User: The target is Tubulin-specific chaperone A from Ceratobasidiaceae: MSQTDIDNVRRQIKIKTGSAKRLWKEHNMYRQEALQLKAKLDKLVADGADEYDIKNAKKILDEGEKMIPDSENRLAKAIIELRELVVYARTVPAFENDPDFLAAETQLEEANV

The starting minibinder is: MSRLEARFEALREEYGDLFEELLEEVKGLSLEDARAVLKKWLGDDPDEQEMKEAILEYMKENQ

Predicted complex (target, then binder):
């Protein structure tokens, strides 16, 4: 493998690792937001809030919950692409202690879905 | 901090030095030529367009 090929693979690793990290954070954020929206709805119901306020909170929760499967699907695609790249790079001695390769392995471990 | 600078800080957190690496590769090019170089690396994947747009916006503001 030429140095140019190694450099190209390293850049692709950086790109796919960053994308996976971003989508992982986004997916976690949507999950946490849905939990907060559910808690807000449950409090309104427990407090005997107006029907309009409860209906609105349910609508907001439903919208937030739809983001979870969408972000999960985008993350899963990004993980598949990153894993394929990492599996290939693992066979290449130049990457053994490469910091970008190691960061990619860490991201796959954190984002194991 | 400007909106553009905040955007770059977020990108550095996730992509490390890739932003600076791509920016160095495209500096001095026309926006058309820069767009072609960025498409080569970042493709058309919607989840990777943020980096491309941030670099092009930076070039517009600093040229």
């Amino acid at each position: 493998m030429s140095q140019t090929d190694i450099d190209n693979v390293r850049r692709q690793i950086k790109i796919k690792t960053g994308s996976a990290k971003r989508l992982w954070k986004e997916h976690n954020m949507y999950r946490q937001e849905a939990l907060q929206l559910k808690a807000k709805l449950d409090k309104l119901v427990a407090d005997g809030a107006d029907e309009y306020d409860i209906k609105n909170a349910k609508k907001i929760l439903d919208e937030g919950e739809k983001m979870i499967p969408d972000s999960e699907n985008r993350l899963a695609k990004a993980i598949i692409e990153l894993r394929e790249l990492v599996v290939y790079a693992r066979t290449v001695p130049a990457f053994e202690n490469d910091p970008d390769f190691l960061a990619a392995e860490t991201q796959l471990e954190e984002a194991n879905v | 901090m400007s909106r553009l600078e905040a955007r770059f800080e977020a990108l550095r957190e996730e992509y490390g030095d890739l932003f600076e690496e791509l920016l160095e590769e495209v500096k001095g090019l026309s926006l058309e030529d820069a767009r072609a170089v960025l498409k080569k690396w970042l493709g058309d994947d919607p989840d990777e367009q943020e980096m491309k747009e941030a670099i092009l916006e930076y070039m517009k503001e600093n040229q």

All structures and effects here come from comparing computed models of the interface, not from measurements. Would the L18->Y, L42->Y mutant bind less well than the starting design?

Advisor: Yes, it is predicted to bind far less well. Both leucines originally rest against target I15, and L18 also meets target R11. The mutant has no reliable placement. Tyrosines may be too bulky here, though neither substitution is tested alone.

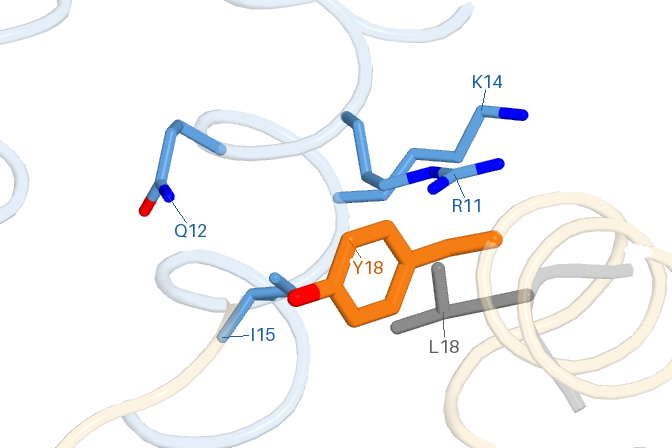
L18->Y, overlaid on the earlier pose near target R11, Q12, K14 and I15, with the old side chain gray, the new one orange and target residues blue. Here and below, any dashes link polar atoms that lie close in one sampled model; the text goes by what most predictions agree on, which may be fewer bonds.

User: I'm deciding whether to order D17->L with D47->S. Does it bind better or worse?

Advisor: Worse; predicted binding drops. Binder D17 forms a salt bridge with target K14, while binder D47 pairs with target R74 and touches L23. The mutant's position is uncertain, but neither replacement carries a charge to sustain those pairings.

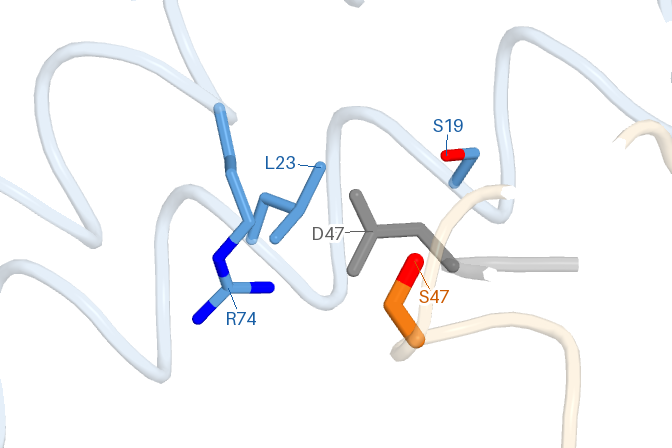
D47->S beside target S19, L23 and R74.

User: Does E13->K with E25->Q enhance binding?

Advisor: No, it sharply reduces predicted binding. Binder E13 and E25 pair with target K25 and R11, respectively, and the mutant finds no dependable pose. Reversing one charge and neutralizing the other probably weakens attraction to this positive surface.

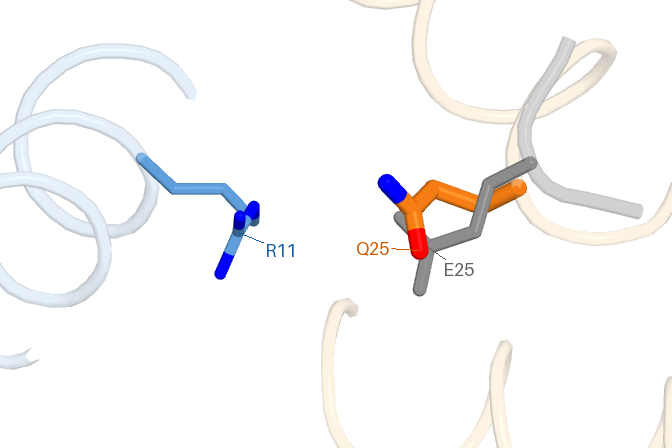
E25->Q beside target R11.

User: Would the E14->D, Y15->F mutant bind less well?

Advisor: No, it is predicted to bind better, and it becomes the best design so far. Binder D14 keeps the salt bridge to target K25 and adds one to R22. Binder F15 gives up tyrosine's hydrogen bond to target S19 but extends its packing from I15 and G18 to S19 and R22. Binder D47 also trades its target L23 contact and R74 salt bridge for contact with R22. Either substitution could be responsible for the gain.

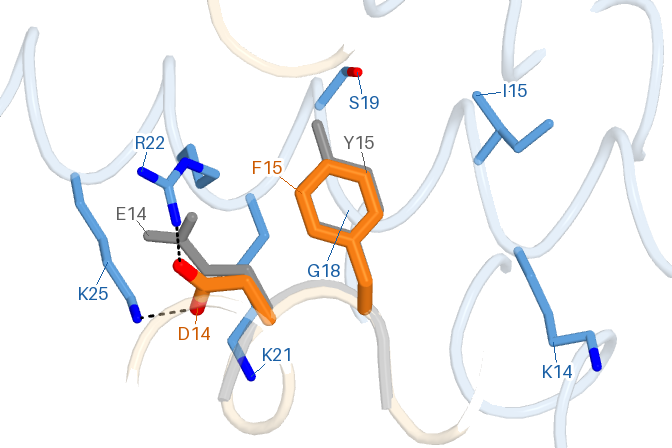
E14->D and Y15->F among target I15, G18, S19, R22 and K25.

User: If I add D17->N to that design, is binding better or worse?

Advisor: Worse; modelled binding drops. The salt bridge to target K14 becomes a hydrogen bond. Since asparagine is about the size of aspartate but neutral, the charge itself appears to matter.

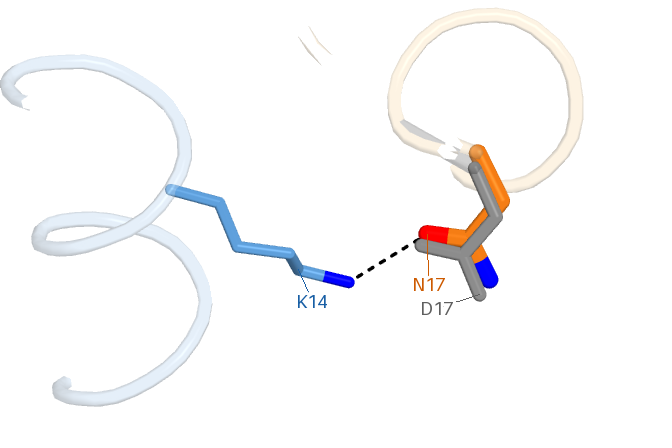
D17->N beside target K14.

User: Does E21->F with D45->K enhance binding?

Advisor: No, predicted binding falls steeply. Binder E21 bridges target R11 and K14, whereas binder D45, in a loop, only grazes target S19 and L23. The mutant cannot be placed confidently. Removing acids and adding a lysine plausibly suits this basic surface poorly.

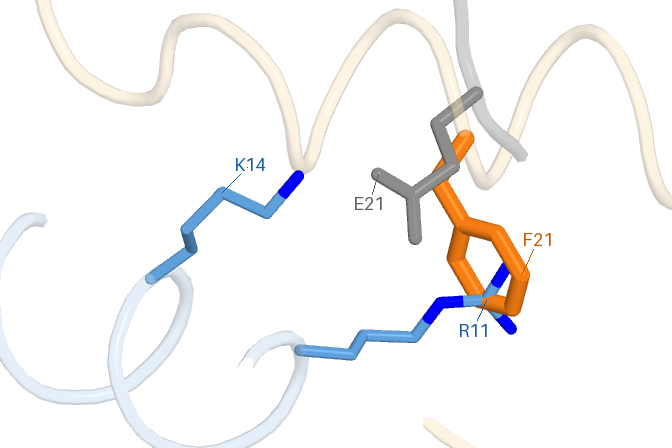
E21->F, overlaid on the earlier pose near target R11 and K14.

User: Would L11->P with D47->N bind less well than the best design so far?

Advisor: Yes, less well in the prediction. Binder position 11 loses its faint contact with target R22, and binder N47 lies against target L23 instead of pairing with R22. The pose shifts: binder E48 picks up target R22, but binder E13 and D14 each lose a salt bridge, and F15 leaves target I15. Proline may distort the first helix, though the lost charge could also contribute.

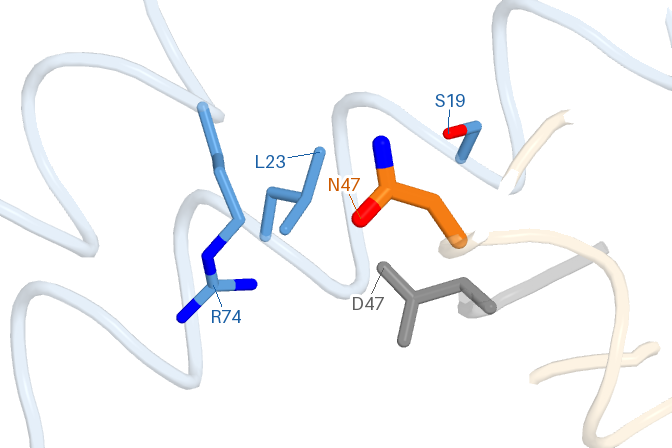
D47->N near target S19, L23 and R74, with the old binder overlaid on the new pose.

User: I'm considering ordering D47->E. Does it bind better or worse?

Advisor: Better; predicted binding improves, so E47 is carried forward. Where aspartate pairs with target R22, the longer glutamate lies across target S19, R22 and L23 and forms a salt bridge with R74. That reach seems to outweigh sitting near the like charge of target E26, and losing binder E48's hydrogen bond to target S19 and binder E50's salt bridge to target R22.

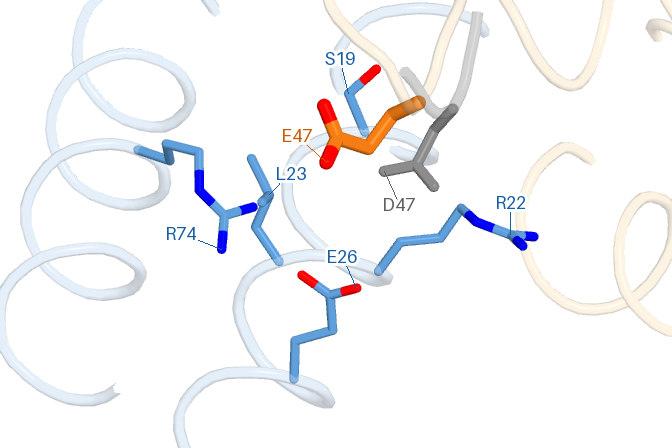
D47->E among target S19, R22, L23, E26 and R74.

User: Does F15->V with E50->I enhance binding?

Advisor: No, it greatly reduces expected binding. Binder F15 covers target I15, G18, S19 and R22, while binder E50 only brushes that arginine. No trustworthy pose emerges for the mutant. Valine probably cannot fill the space over the target's glycine as a ring does, though its effect is not isolated.

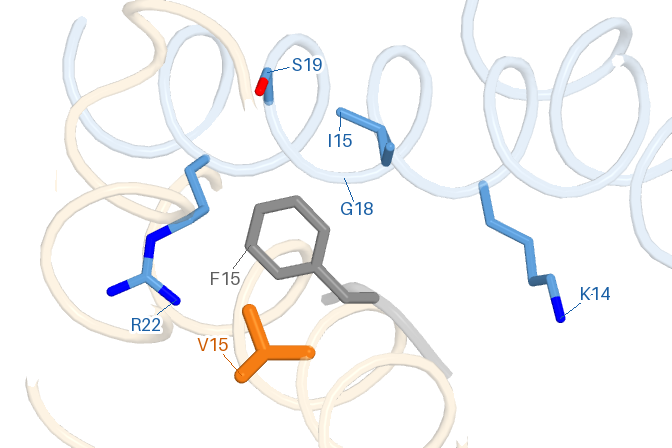
F15->V, overlaid on the earlier pose near target I15, G18, S19 and R22.

User: Would the A10->S, L18->V mutant bind less well?

Advisor: No, it is expected to bind better, and both substitutions stay. Binder A10 hardly reaches target R22, whereas serine hydrogen-bonds to it. Binder V18 retains target R11 and I15 and adds K14. Elsewhere, binder D45 gains a hydrogen bond to target S19 and binder E48 settles against target K16, while binder E13 loses its salt bridge and E21 and L22 stop packing against target R11. The credit cannot be divided between the substitutions.

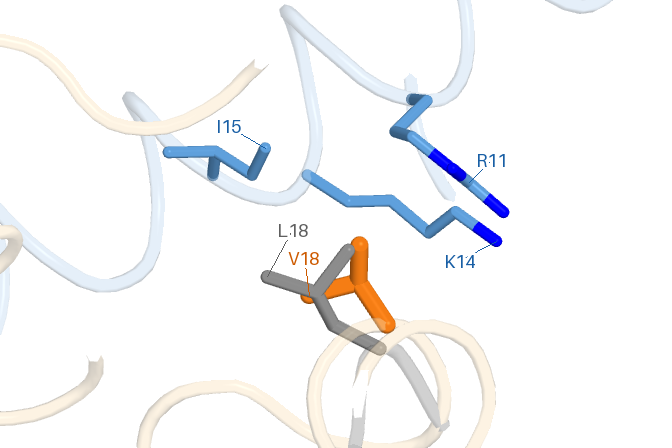
L18->V beside target R11, K14 and I15.

User: Before I order L31->V, does it bind better or worse?

Advisor: Neither; predicted binding is about the same, so L31 stays. In the binder's third helix, neither side chain at this position makes lasting contact with the target.

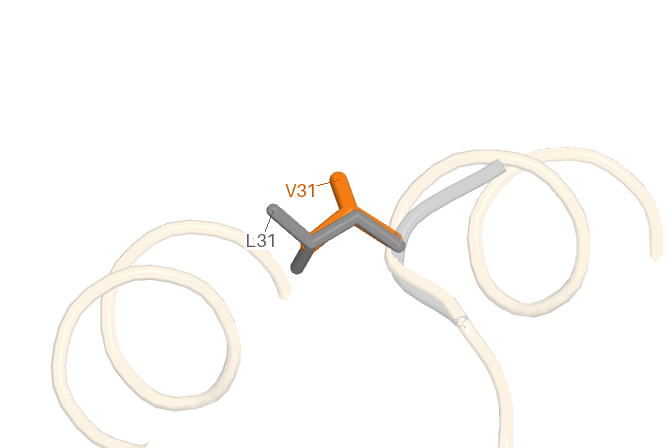
L31->V, with no target residue close enough to draw.

User: Does E13->K alone enhance binding?

Advisor: No, modelled binding is essentially unaltered, and E13 stays. In the best design so far, it only skims target K21 and K25, which may explain why lysine is tolerated despite its like charge near K25. This hints that E25->Q mattered in the earlier pair, although E13 had a salt bridge to lose then.

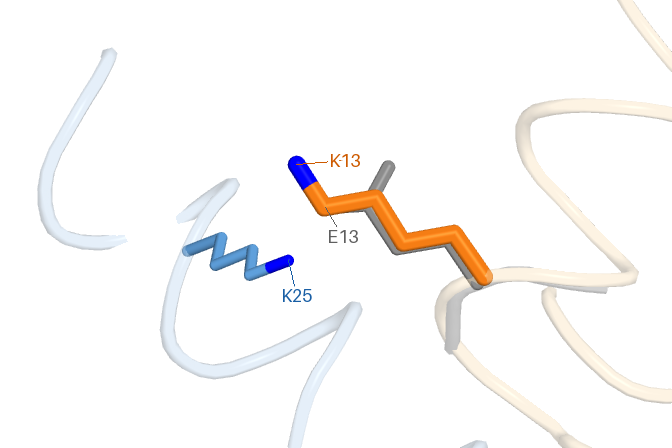
E13->K beside target K25.

User: Would L11->D bind less well?

Advisor: Yes, far less well by prediction. Leucine makes only glancing contact with target R22, and aspartate makes no stable contact. Binder L22 regains target R11, and binder D45 approaches the like charge of target E81. These changes hardly explain so large a drop; perhaps leucine supports the binder's own fold.

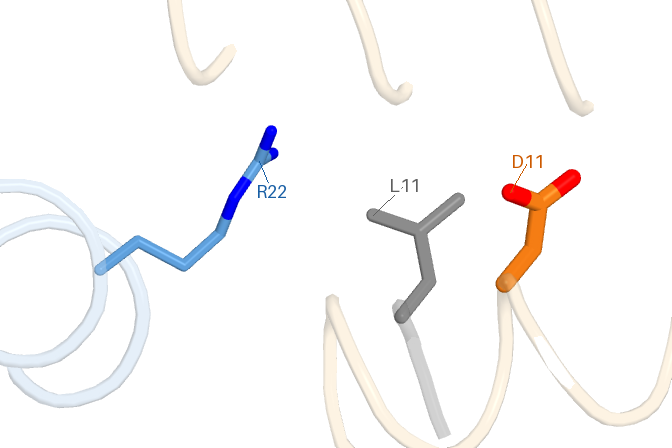
L11->D near target R22.

User: I'm weighing an order of D17->W with W41->E. Better or worse?

Advisor: Worse; computed binding drops. Binder position 17 loses its salt bridge to target K14 and no longer holds any contact. In the third helix, binder W41's packing against target N8, R11 and Q12 gives way to a salt bridge with R11 and a backbone hydrogen bond to Q12. These apparently fail to offset the losses.

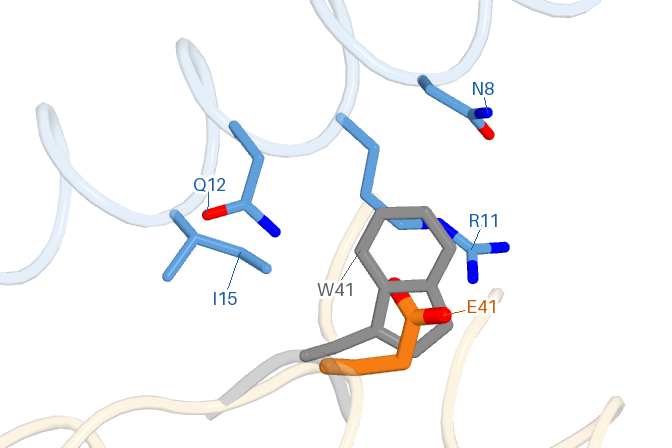
W41->E beside target N8, R11, Q12 and I15.

User: Does E47->A enhance binding?

Advisor: Yes, it enhances predicted binding and is kept. Binder E47 by now pairs with target R22 but remains near target E26. Alanine drops both interactions while still fitting against target S19, R22 and L23. Binder L11 replaces F15 in packing against target R22, and binder E13 and D14 gain contacts with target K25. Relief from repulsion and alanine's preference for helices may both help.

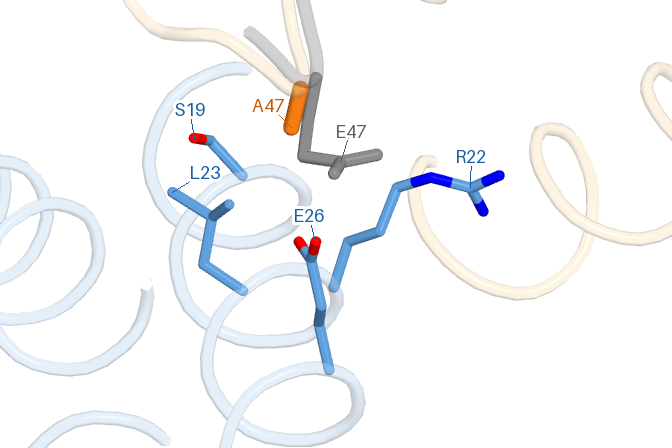
E47->A among target S19, R22, L23 and E26.

User: Would V18->W with W41->V bind less well?

Advisor: Yes, predicted binding is much weaker. Binder W18 touches the same target residues as valine, but V41 scarcely reaches the surface that W41 covers. Binder F15 also loses target I15, and binder D17 and E21 lose salt bridges to target K14 and R11, respectively. Crowding at position 18, a gap at 41, or both could be responsible.

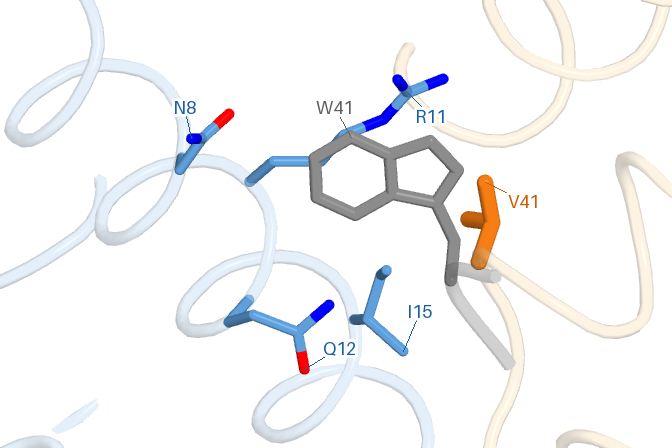
W41->V beside target N8, R11, Q12 and I15.

User: Which design is best overall, and what does this target want?

Advisor: The best carries A10->S, E14->D, Y15->F, L18->V and D47->A. Its interface is confidently modelled, and it is predicted to bind far better than the start: MSRLEARFESLREDFGDVFEELLEEVKGLSLEDARAVLKKWLGDDPAEQEMKEAILEYMKENQ

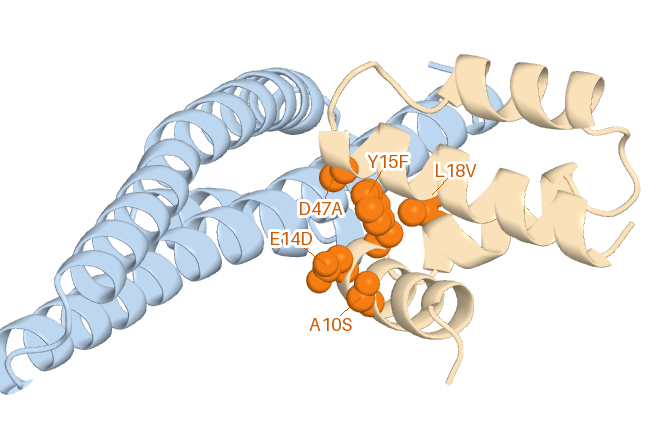
The final complex, with the target pale blue, the binder pale orange and side chains that differ from the start as orange spheres.

The predictions favor acidic residues around a nonpolar center. Binder D14 pairs with target R22 and K25, and binder D17, E21 and E25 engage the target's R11 and K14 patch, with the clearest evidence for charge at D17. In the center, they favor binder F15 over target I15, G18 and S19, aliphatic side chains at binder 18 and 42 against target I15, and binder W41 across target N8, R11 and Q12, though this evidence comes from paired substitutions.

At binder 47, alanine fares best of the residues tried, and serine at 10 offers hydrogen bonding to target R22. The predictions also favor keeping binder L11 despite its modest contact. They disfavor removing acids that hold salt bridges on the binder's second helix, and mutants that shrink the aromatics at 15 or 41 or put a large ring at 18.